Scientist: A lone tryptophan, next to last in its chain, marks this site on a phage tail protein from Rhodospirillales. The binder is a nanobody, and numbering runs sequentially along each chain, not by an antibody scheme.

The target reads: MAKPIGGTCYFKVDGVQLELASDDVTIDIQATEKKGVVAGYYTESDCIPSIEGEFVVPRSFPMQKILRMDNGTITVELKSGLTASLSGAYLADRAPVEGGKGTIKMKFEGTRGEWL

The starting nanobody reads: QVQLQESGGGLVMTGGSLRLSCAVSGRTGNIPQTAWFRQAPGKEREFVSGMNWLDDTTYSADSVKDRFTISRDKTKNTVYLQMNSLKPEDTAVYYCAATYKFVLRFDKLGSLVDYWGQGTQVTVSS

Structure prediction before any mutation:
Amino acid sequence: MAKPIGGTCYFKVDGVQLELASDDVTIDIQATEKKGVVAGYYTESDCIPSIEGEFVVPRSFPMQKILRMDNGTITVELKSGLTASLSGAYLADRAPVEGGKGTIKMKFEGTRGEWL
Amino acid sequence: QVQLQESGGGLVMTGGSLRLSCAVSGRTGNIPQTAWFRQAPGKEREFVSGMNWLDDTTYSADSVKDRFTISRDKTKNTVYLQMNSLKPEDTAVYYCAATYKFVLRFDKLGSLVDYWGQGTQVTVSS
Repeated sequence: MAKPIGGTCYFKVDGVQLELASDDVTIDIQATEKKGVVAGYYTESDCIPSIEGEFVVPRSFPMQKILRMDNGTITVELKSGLTASLSGAYLADRAPVEGGKGTIKMKFEGTRGEWL
Repeated sequence: QVQLQESGGGLVMTGGSLRLSCAVSGRTGNIPQTAWFRQAPGKEREFVSGMNWLDDTTYSADSVKDRFTISRDKTKNTVYLQMNSLKPEDTAVYYCAATYKFVLRFDKLGSLVDYWGQGTQVTVSS
């Protein structure tokens, strides 16, 4: 069984660091492949840039701020220092908070993804 | 529209070495991860080794981490798997895989692969 790449990463929503419940983070900000559709123009694929993770939900968790966010900035800094950025970010989907674990899975989508 | 073509498989004796190559062609910009998987007869496909193209971080399954090394030629979009100290249990079809998604856990990469190669056979004889 393959081991995860492990290690800490820093997941921030509008500068507020969230506590990850696991290393189960998916960064899909390079999902588009540019295709030419007419001379001088191209379209990207239909995939919306996204970042998904599972988070610990303590009392101080900024749930209402996240739910209301419609043009936020998500950053994920990997152990290596490499950082993903998602701008124009909003919460696209979430699981119910699991009462036995105190965690929530959330998917953020945005208008532009970039590796810094 | 990414194509993956493996080469370098073959028959080798226990203790020997092979180097697999995976040529990545087509519209290859922005592919952040590639990996090698293998499938032995009667078994499920399993992760072998993976590489993040953005910072060259690599990861390998515990069963091979001291013997197999993934690398790439940055100028040719070619990924390599150097396999040393080969054992009969390494006998399998080896597949190159690529994805536009970046995951921190390579054990989940298989369900997220966008492109698979056709595979190359590696046979390790006693």

Colleague: All structures and binding effects here are model predictions, so experiments might tell a different story. The starting design, our first incumbent, has no reliable docked position.

Scientist: What does changing the binder's Asp107 to Lys, in CDR3, do?

Colleague: Predicted affinity holds about level. Reversing the charge leaves the complex unresolved, with no contacts to interpret, so Asp107 stays.

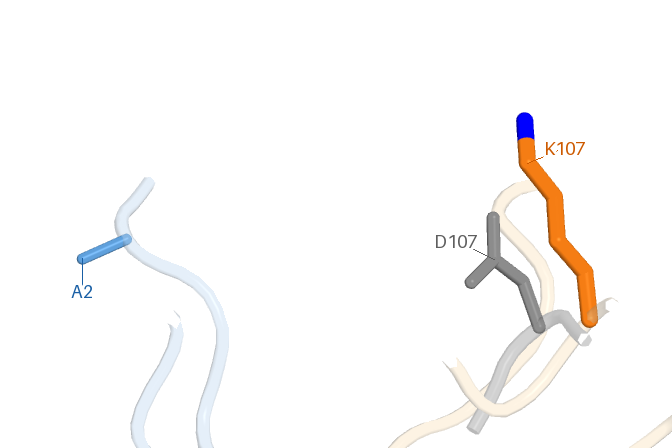
Asp107 to Lys near target Ala2, with the old side chain gray, the new one orange and target residues blue. Only one of the repeated predictions is pictured each time, with dashes for its possible hydrogen bonds; the description keeps to bonds found in a majority of the models.

Scientist: And Phe102 to Met, in the same loop?

Colleague: Predicted affinity rises, making this mutant the incumbent. A defined complex appears, where Met102 lies against the target's Trp115 and forms a main-chain hydrogen bond with its Ile27. A flexible hydrophobic chain may fit beside the tryptophan more easily than a rigid ring.

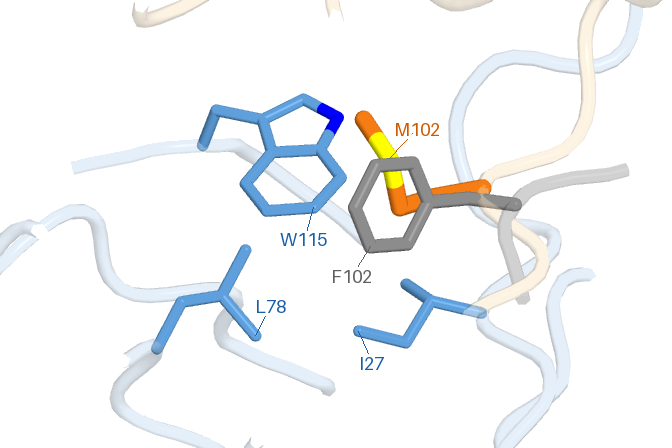
Phe102 to Met, with target Ile27, Leu78 and Trp115.

Scientist: Two positions along, what about Leu104 to Tyr?

Colleague: It brings a steep fall in predicted affinity. Leu104 nestles against target Val25 and Leu78 and pairs its backbone with Val25, whereas the mutant has no dependable placement. That greasy spot probably suits leucine better than a long ring with a polar tip.

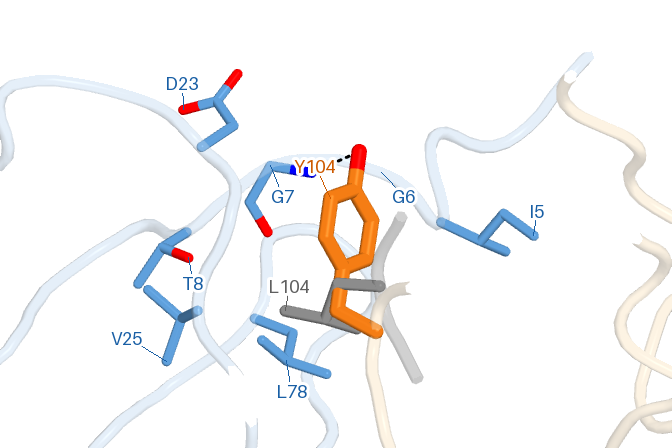
Leu104 to Tyr, with target residues including Val25 and Leu78.

Scientist: How does its neighbor fare, Arg105 to Asn?

Colleague: Predicted affinity rises, and the replacement carries forward. Arginine rests on target Asp23 and Asp24 without a salt bridge; asparagine keeps touching Asp23 and adds a backbone hydrogen bond to it. Binder Leu104 also reaches target Cys9, though binder Asp55 stops leaning on Ser80. Backbone pairing seems to matter more here than opposite charge.

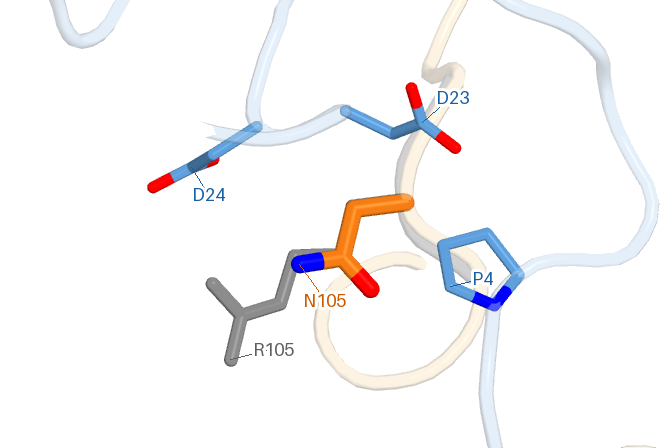
Arg105 to Asn, with target Pro4, Asp23 and Asp24.

Scientist: Suppose we change Met102 to Thr?

Colleague: Predicted affinity falls sharply, so methionine stays. The model can no longer place the binder with confidence. Short, branched and partly polar, threonine presumably cannot cover target Trp115 while keeping the backbone paired with Ile27.

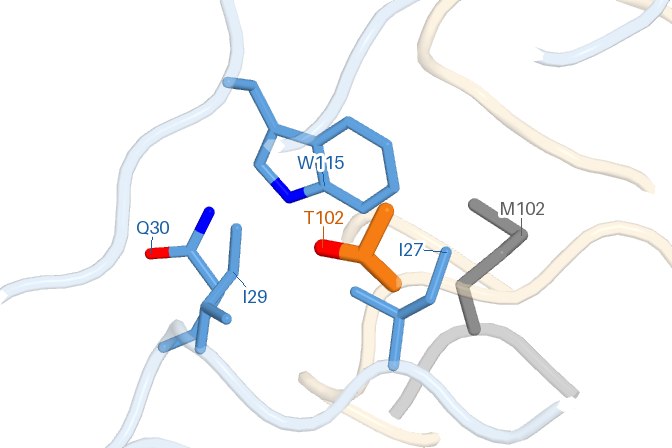
Met102 to Thr, overlaid on the incumbent's pose, with target Ile27, Ile29, Gln30 and Trp115.

Scientist: With Asn105 present, how does Leu104 to Tyr behave?

Colleague: Again the fall in predicted affinity is large. Leucine sits among target Cys9, Val25 and Leu78, its backbone bonded to Val25, while tyrosine yields no trustworthy complex. Asn105 does not make the ring acceptable.

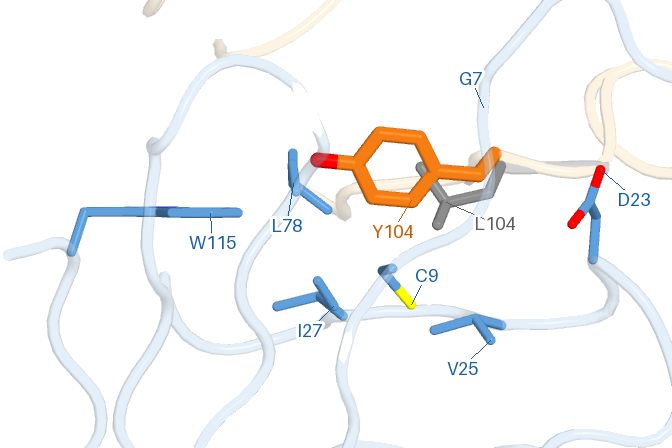
Leu104 to Tyr, overlaid on the incumbent's pose, with target residues including Cys9, Val25 and Leu78.

Scientist: In CDR2, what about Asn52 to Phe, Asp55 to Leu and Tyr59 to Met together?

Colleague: Predicted affinity falls, and none is kept. The binder shifts: Phe52 meets target Ile5, where asparagine only grazes Leu78 and Leu82, and position 59, previously free, reaches Lys3 and Ile5. Leu55 touches Leu78 and Leu82 but lacks aspartate's hydrogen bond to Ser80, and binder Leu104 loses Cys9. The added hydrophobic contact apparently fails to repay those losses, though no single replacement can be blamed.

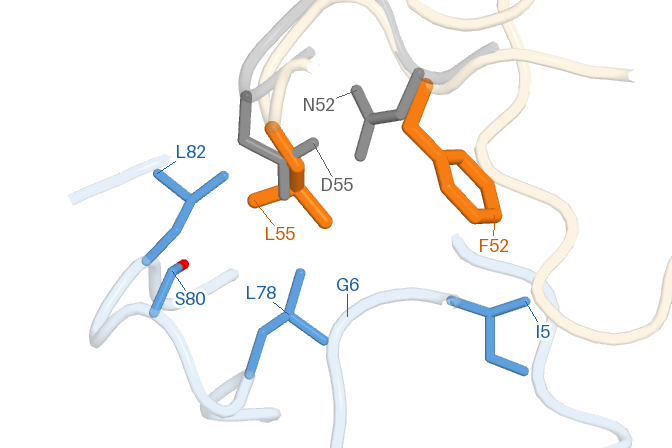
Asp55 to Leu and Asn52 to Phe, the old binder overlaid on the new pose, with target residues including Ile5, Ser80 and Leu82.

Scientist: Over in CDR1, what comes of Pro32 to Ala?

Colleague: A rise in predicted affinity makes it the incumbent. Neither side chain steadily touches the target, but binder Asn30 gains a hydrogen bond to the backbone of target Gln30, and binder Tyr100 settles on Ala31. Removing proline's constraint may let the loop adjust.

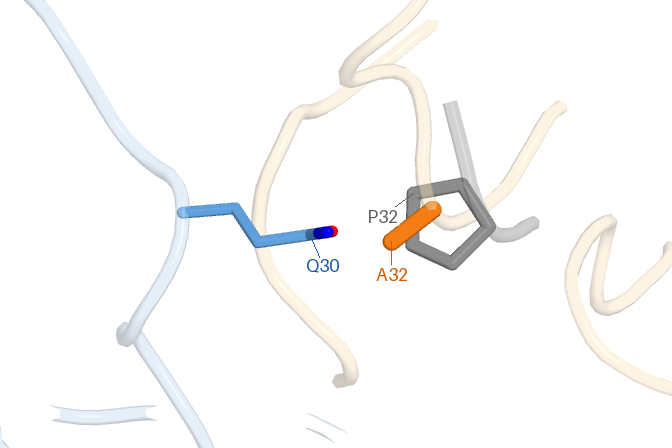
Pro32 to Ala, with target Gln30.

Scientist: Take Arg27 to Lys in CDR1, Leu54 to Phe in CDR2 and Leu104 to Val in CDR3.

Colleague: Predicted affinity falls a long way, so the incumbent stands. No credible complex remains. Arg27 has no lasting contact to lose, but Leu54 covers target Leu82 and Trp115, and Leu104 sits among Cys9, Val25 and Leu78. Enlarging one leucine or shortening the other could spoil the fit; this mutant cannot tell us which.

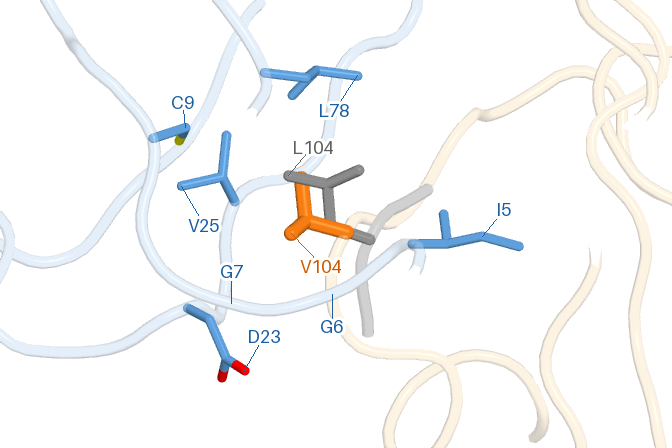
Leu104 to Val, with target residues including Cys9, Val25 and Leu78.

Scientist: Further along CDR3, what about Ser111 to Pro?

Colleague: Predicted affinity hardly moves, and serine stays. Neither residue engages the target. Binder Asn105 picks up hydrogen bonds to target Asp23 and Asp24, with no clear net benefit.

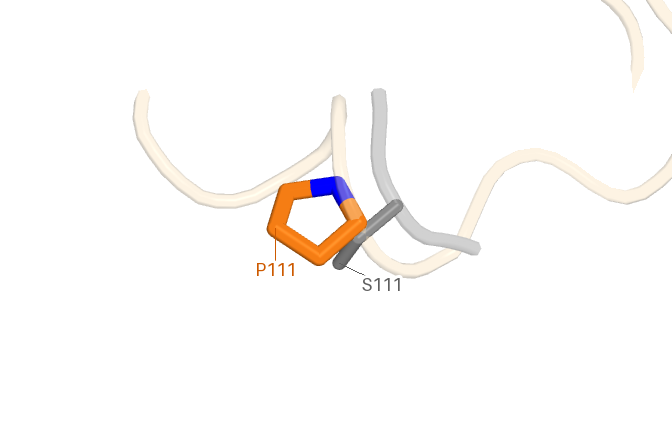
Ser111 to Pro, with no target residue near enough to draw.

Scientist: And Val103 to Ser, between the methionine and the leucine?

Colleague: Down goes predicted affinity, so we keep valine. Both merely brush target Val25 and Thr26, and the mutant even adds contact between binder Leu112 and Thr26, so contacts don't explain it. Valine's preference for an extended backbone might support the pairing on either side.

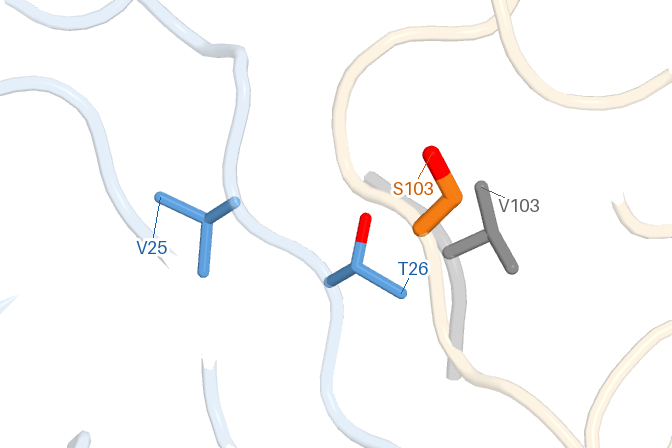
Val103 to Ser, with target Val25 and Thr26.

Scientist: What if we reverse a replacement, Asn105 to Arg?

Colleague: Predicted affinity falls, and asparagine stays. Arginine lies against target Asp23 and Asp24 again, but the backbone hydrogen bond to Asp23 disappears. The comparison agrees in both directions, supporting the idea that this bond matters.

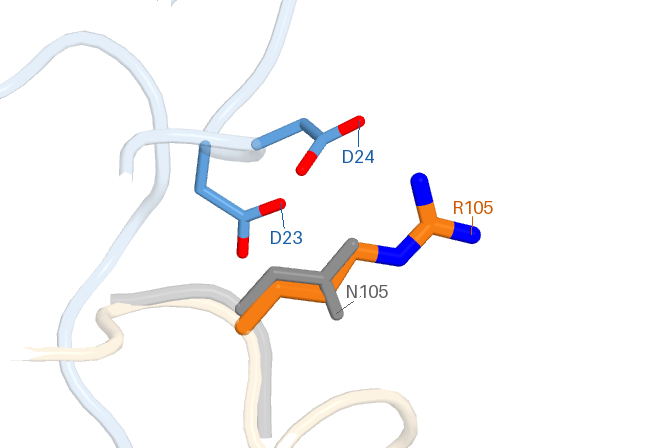
Asn105 to Arg, with target Asp23 and Asp24.

Scientist: How about combining Ala32 to Val in CDR1 with Phe106 to Trp and Ser111 to Pro in CDR3?

Colleague: Predicted affinity rises, and all three enter the incumbent. Val32 reaches target Gln30 and Trp106 reaches Ile5, plausibly through their extra bulk, since their predecessors hold nothing steadily. Pro111 remains free. Binder Arg27 gains a salt bridge to Glu33, Met102 adds Leu78, and Tyr100 moves from Ala31 to Thr32, while Asn30 loses its bond to Gln30. The proline alone changes little, but credit cannot be divided further.

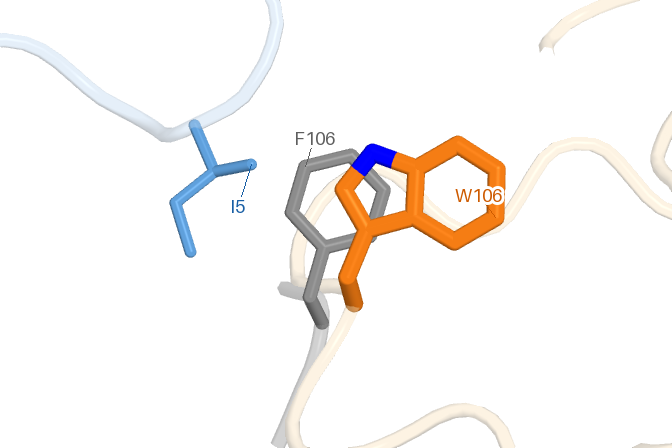
Phe106 to Trp, with target Ile5.

Scientist: What happens with Leu54 to Tyr in CDR2, plus Asn105 to His and Asp114 to Trp in CDR3?

Colleague: There is a large fall in predicted affinity, and all are discarded. The docking becomes uncertain. In the incumbent, Leu54 covers target Leu82 and Trp115, Asn105 hydrogen-bonds to Asp23 and Asp24, and Asp114 has no regular partner. Rings may crowd either contact site, but their effects are entangled.

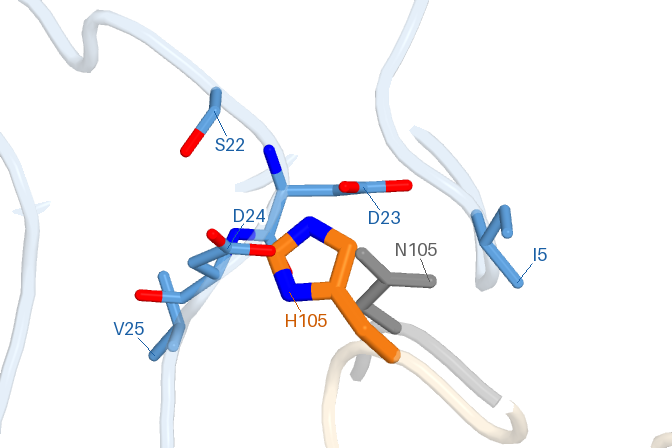
Asn105 to His, overlaid on the incumbent's pose, with target residues including Asp23 and Asp24.

Scientist: Back in CDR1, what does Arg27 to Pro do?

Colleague: Predicted affinity is essentially unchanged, so arginine remains. Proline gives up the salt bridge and packing with target Glu33, and binder Lys101 leaves Thr26. The bridge seems to contribute little, perhaps because water competes for both charges.

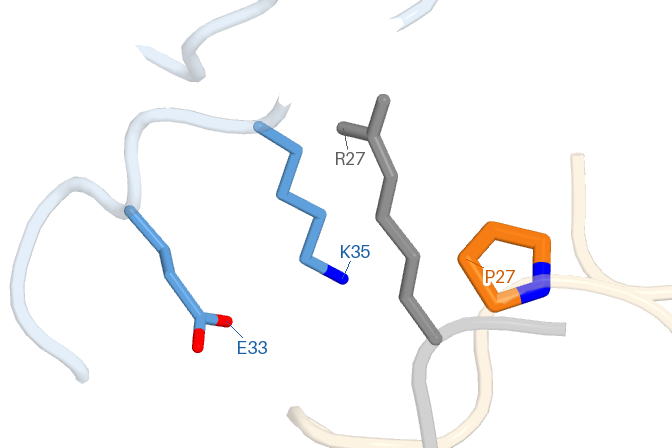
Arg27 to Pro, with target Glu33 and Lys35.

Scientist: And Leu104 to Tyr on this incumbent?

Colleague: Predicted affinity falls heavily, leaving leucine in place. This time tyrosine docks, retaining target Cys9, Val25, Leu78 and the backbone bond, and adding Asp23. Binder Tyr100 gains Ala31, while Val32 loses Gln30. Those contacts don't account for so large a loss; I infer that the ring fits awkwardly despite touching the same residues.

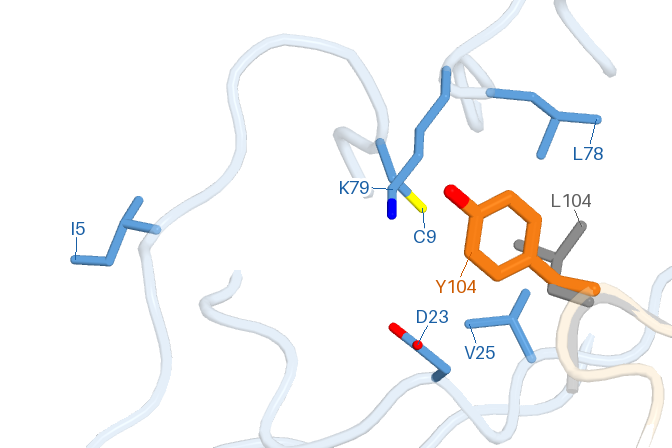
Leu104 to Tyr, with target residues including Cys9, Asp23, Val25 and Leu78.

Scientist: Which design comes out best overall?

Colleague: The one carrying Pro32 to Val, Phe102 to Met, Arg105 to Asn, Phe106 to Trp and Ser111 to Pro. Its modelled interface is confident, and its predicted affinity is far above the start's.

Its sequence is: QVQLQESGGGLVMTGGSLRLSCAVSGRTGNIVQTAWFRQAPGKEREFVSGMNWLDDTTYSADSVKDRFTISRDKTKNTVYLQMNSLKPEDTAVYYCAATYKMVLNWDKLGPLVDYWGQGTQVTVSS

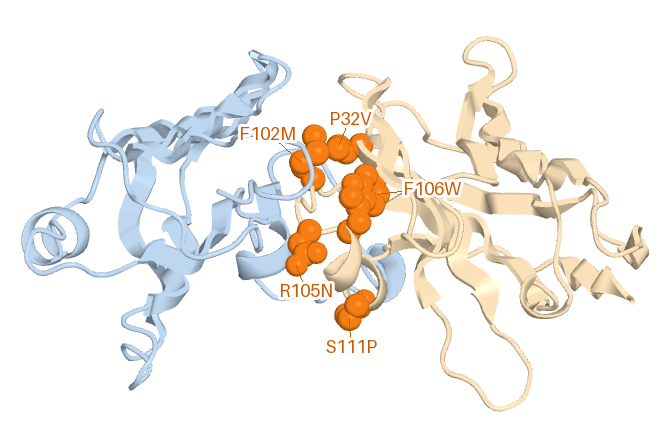
The whole final complex, with the target pale blue, the binder pale orange and side chains differing from the start as orange spheres.

Scientist: So what does this target want from a binder?

Colleague: The predictions favor an extended CDR3 pairing its backbone with target Asp23, Val25 and Ile27. On the binder, that means flexible, hydrophobic Met102 against Trp115, valine at 103, leucine at 104 among Cys9, Val25 and Leu78, and small, polar Asn105 beside the two aspartates, with Lys108 forming a salt bridge to Asp24.

Around that core, they favor keeping Leu54 on target Leu82 and Trp115 and Asp55 bonded to Ser80, and including Val32 and Trp106, though evidence for these comes from combined replacements. They disfavor proline at 32, phenylalanine or threonine at 102, serine at 103, arginine at 105, the hydrophobic CDR2 combination and, most consistently, tyrosine at 104.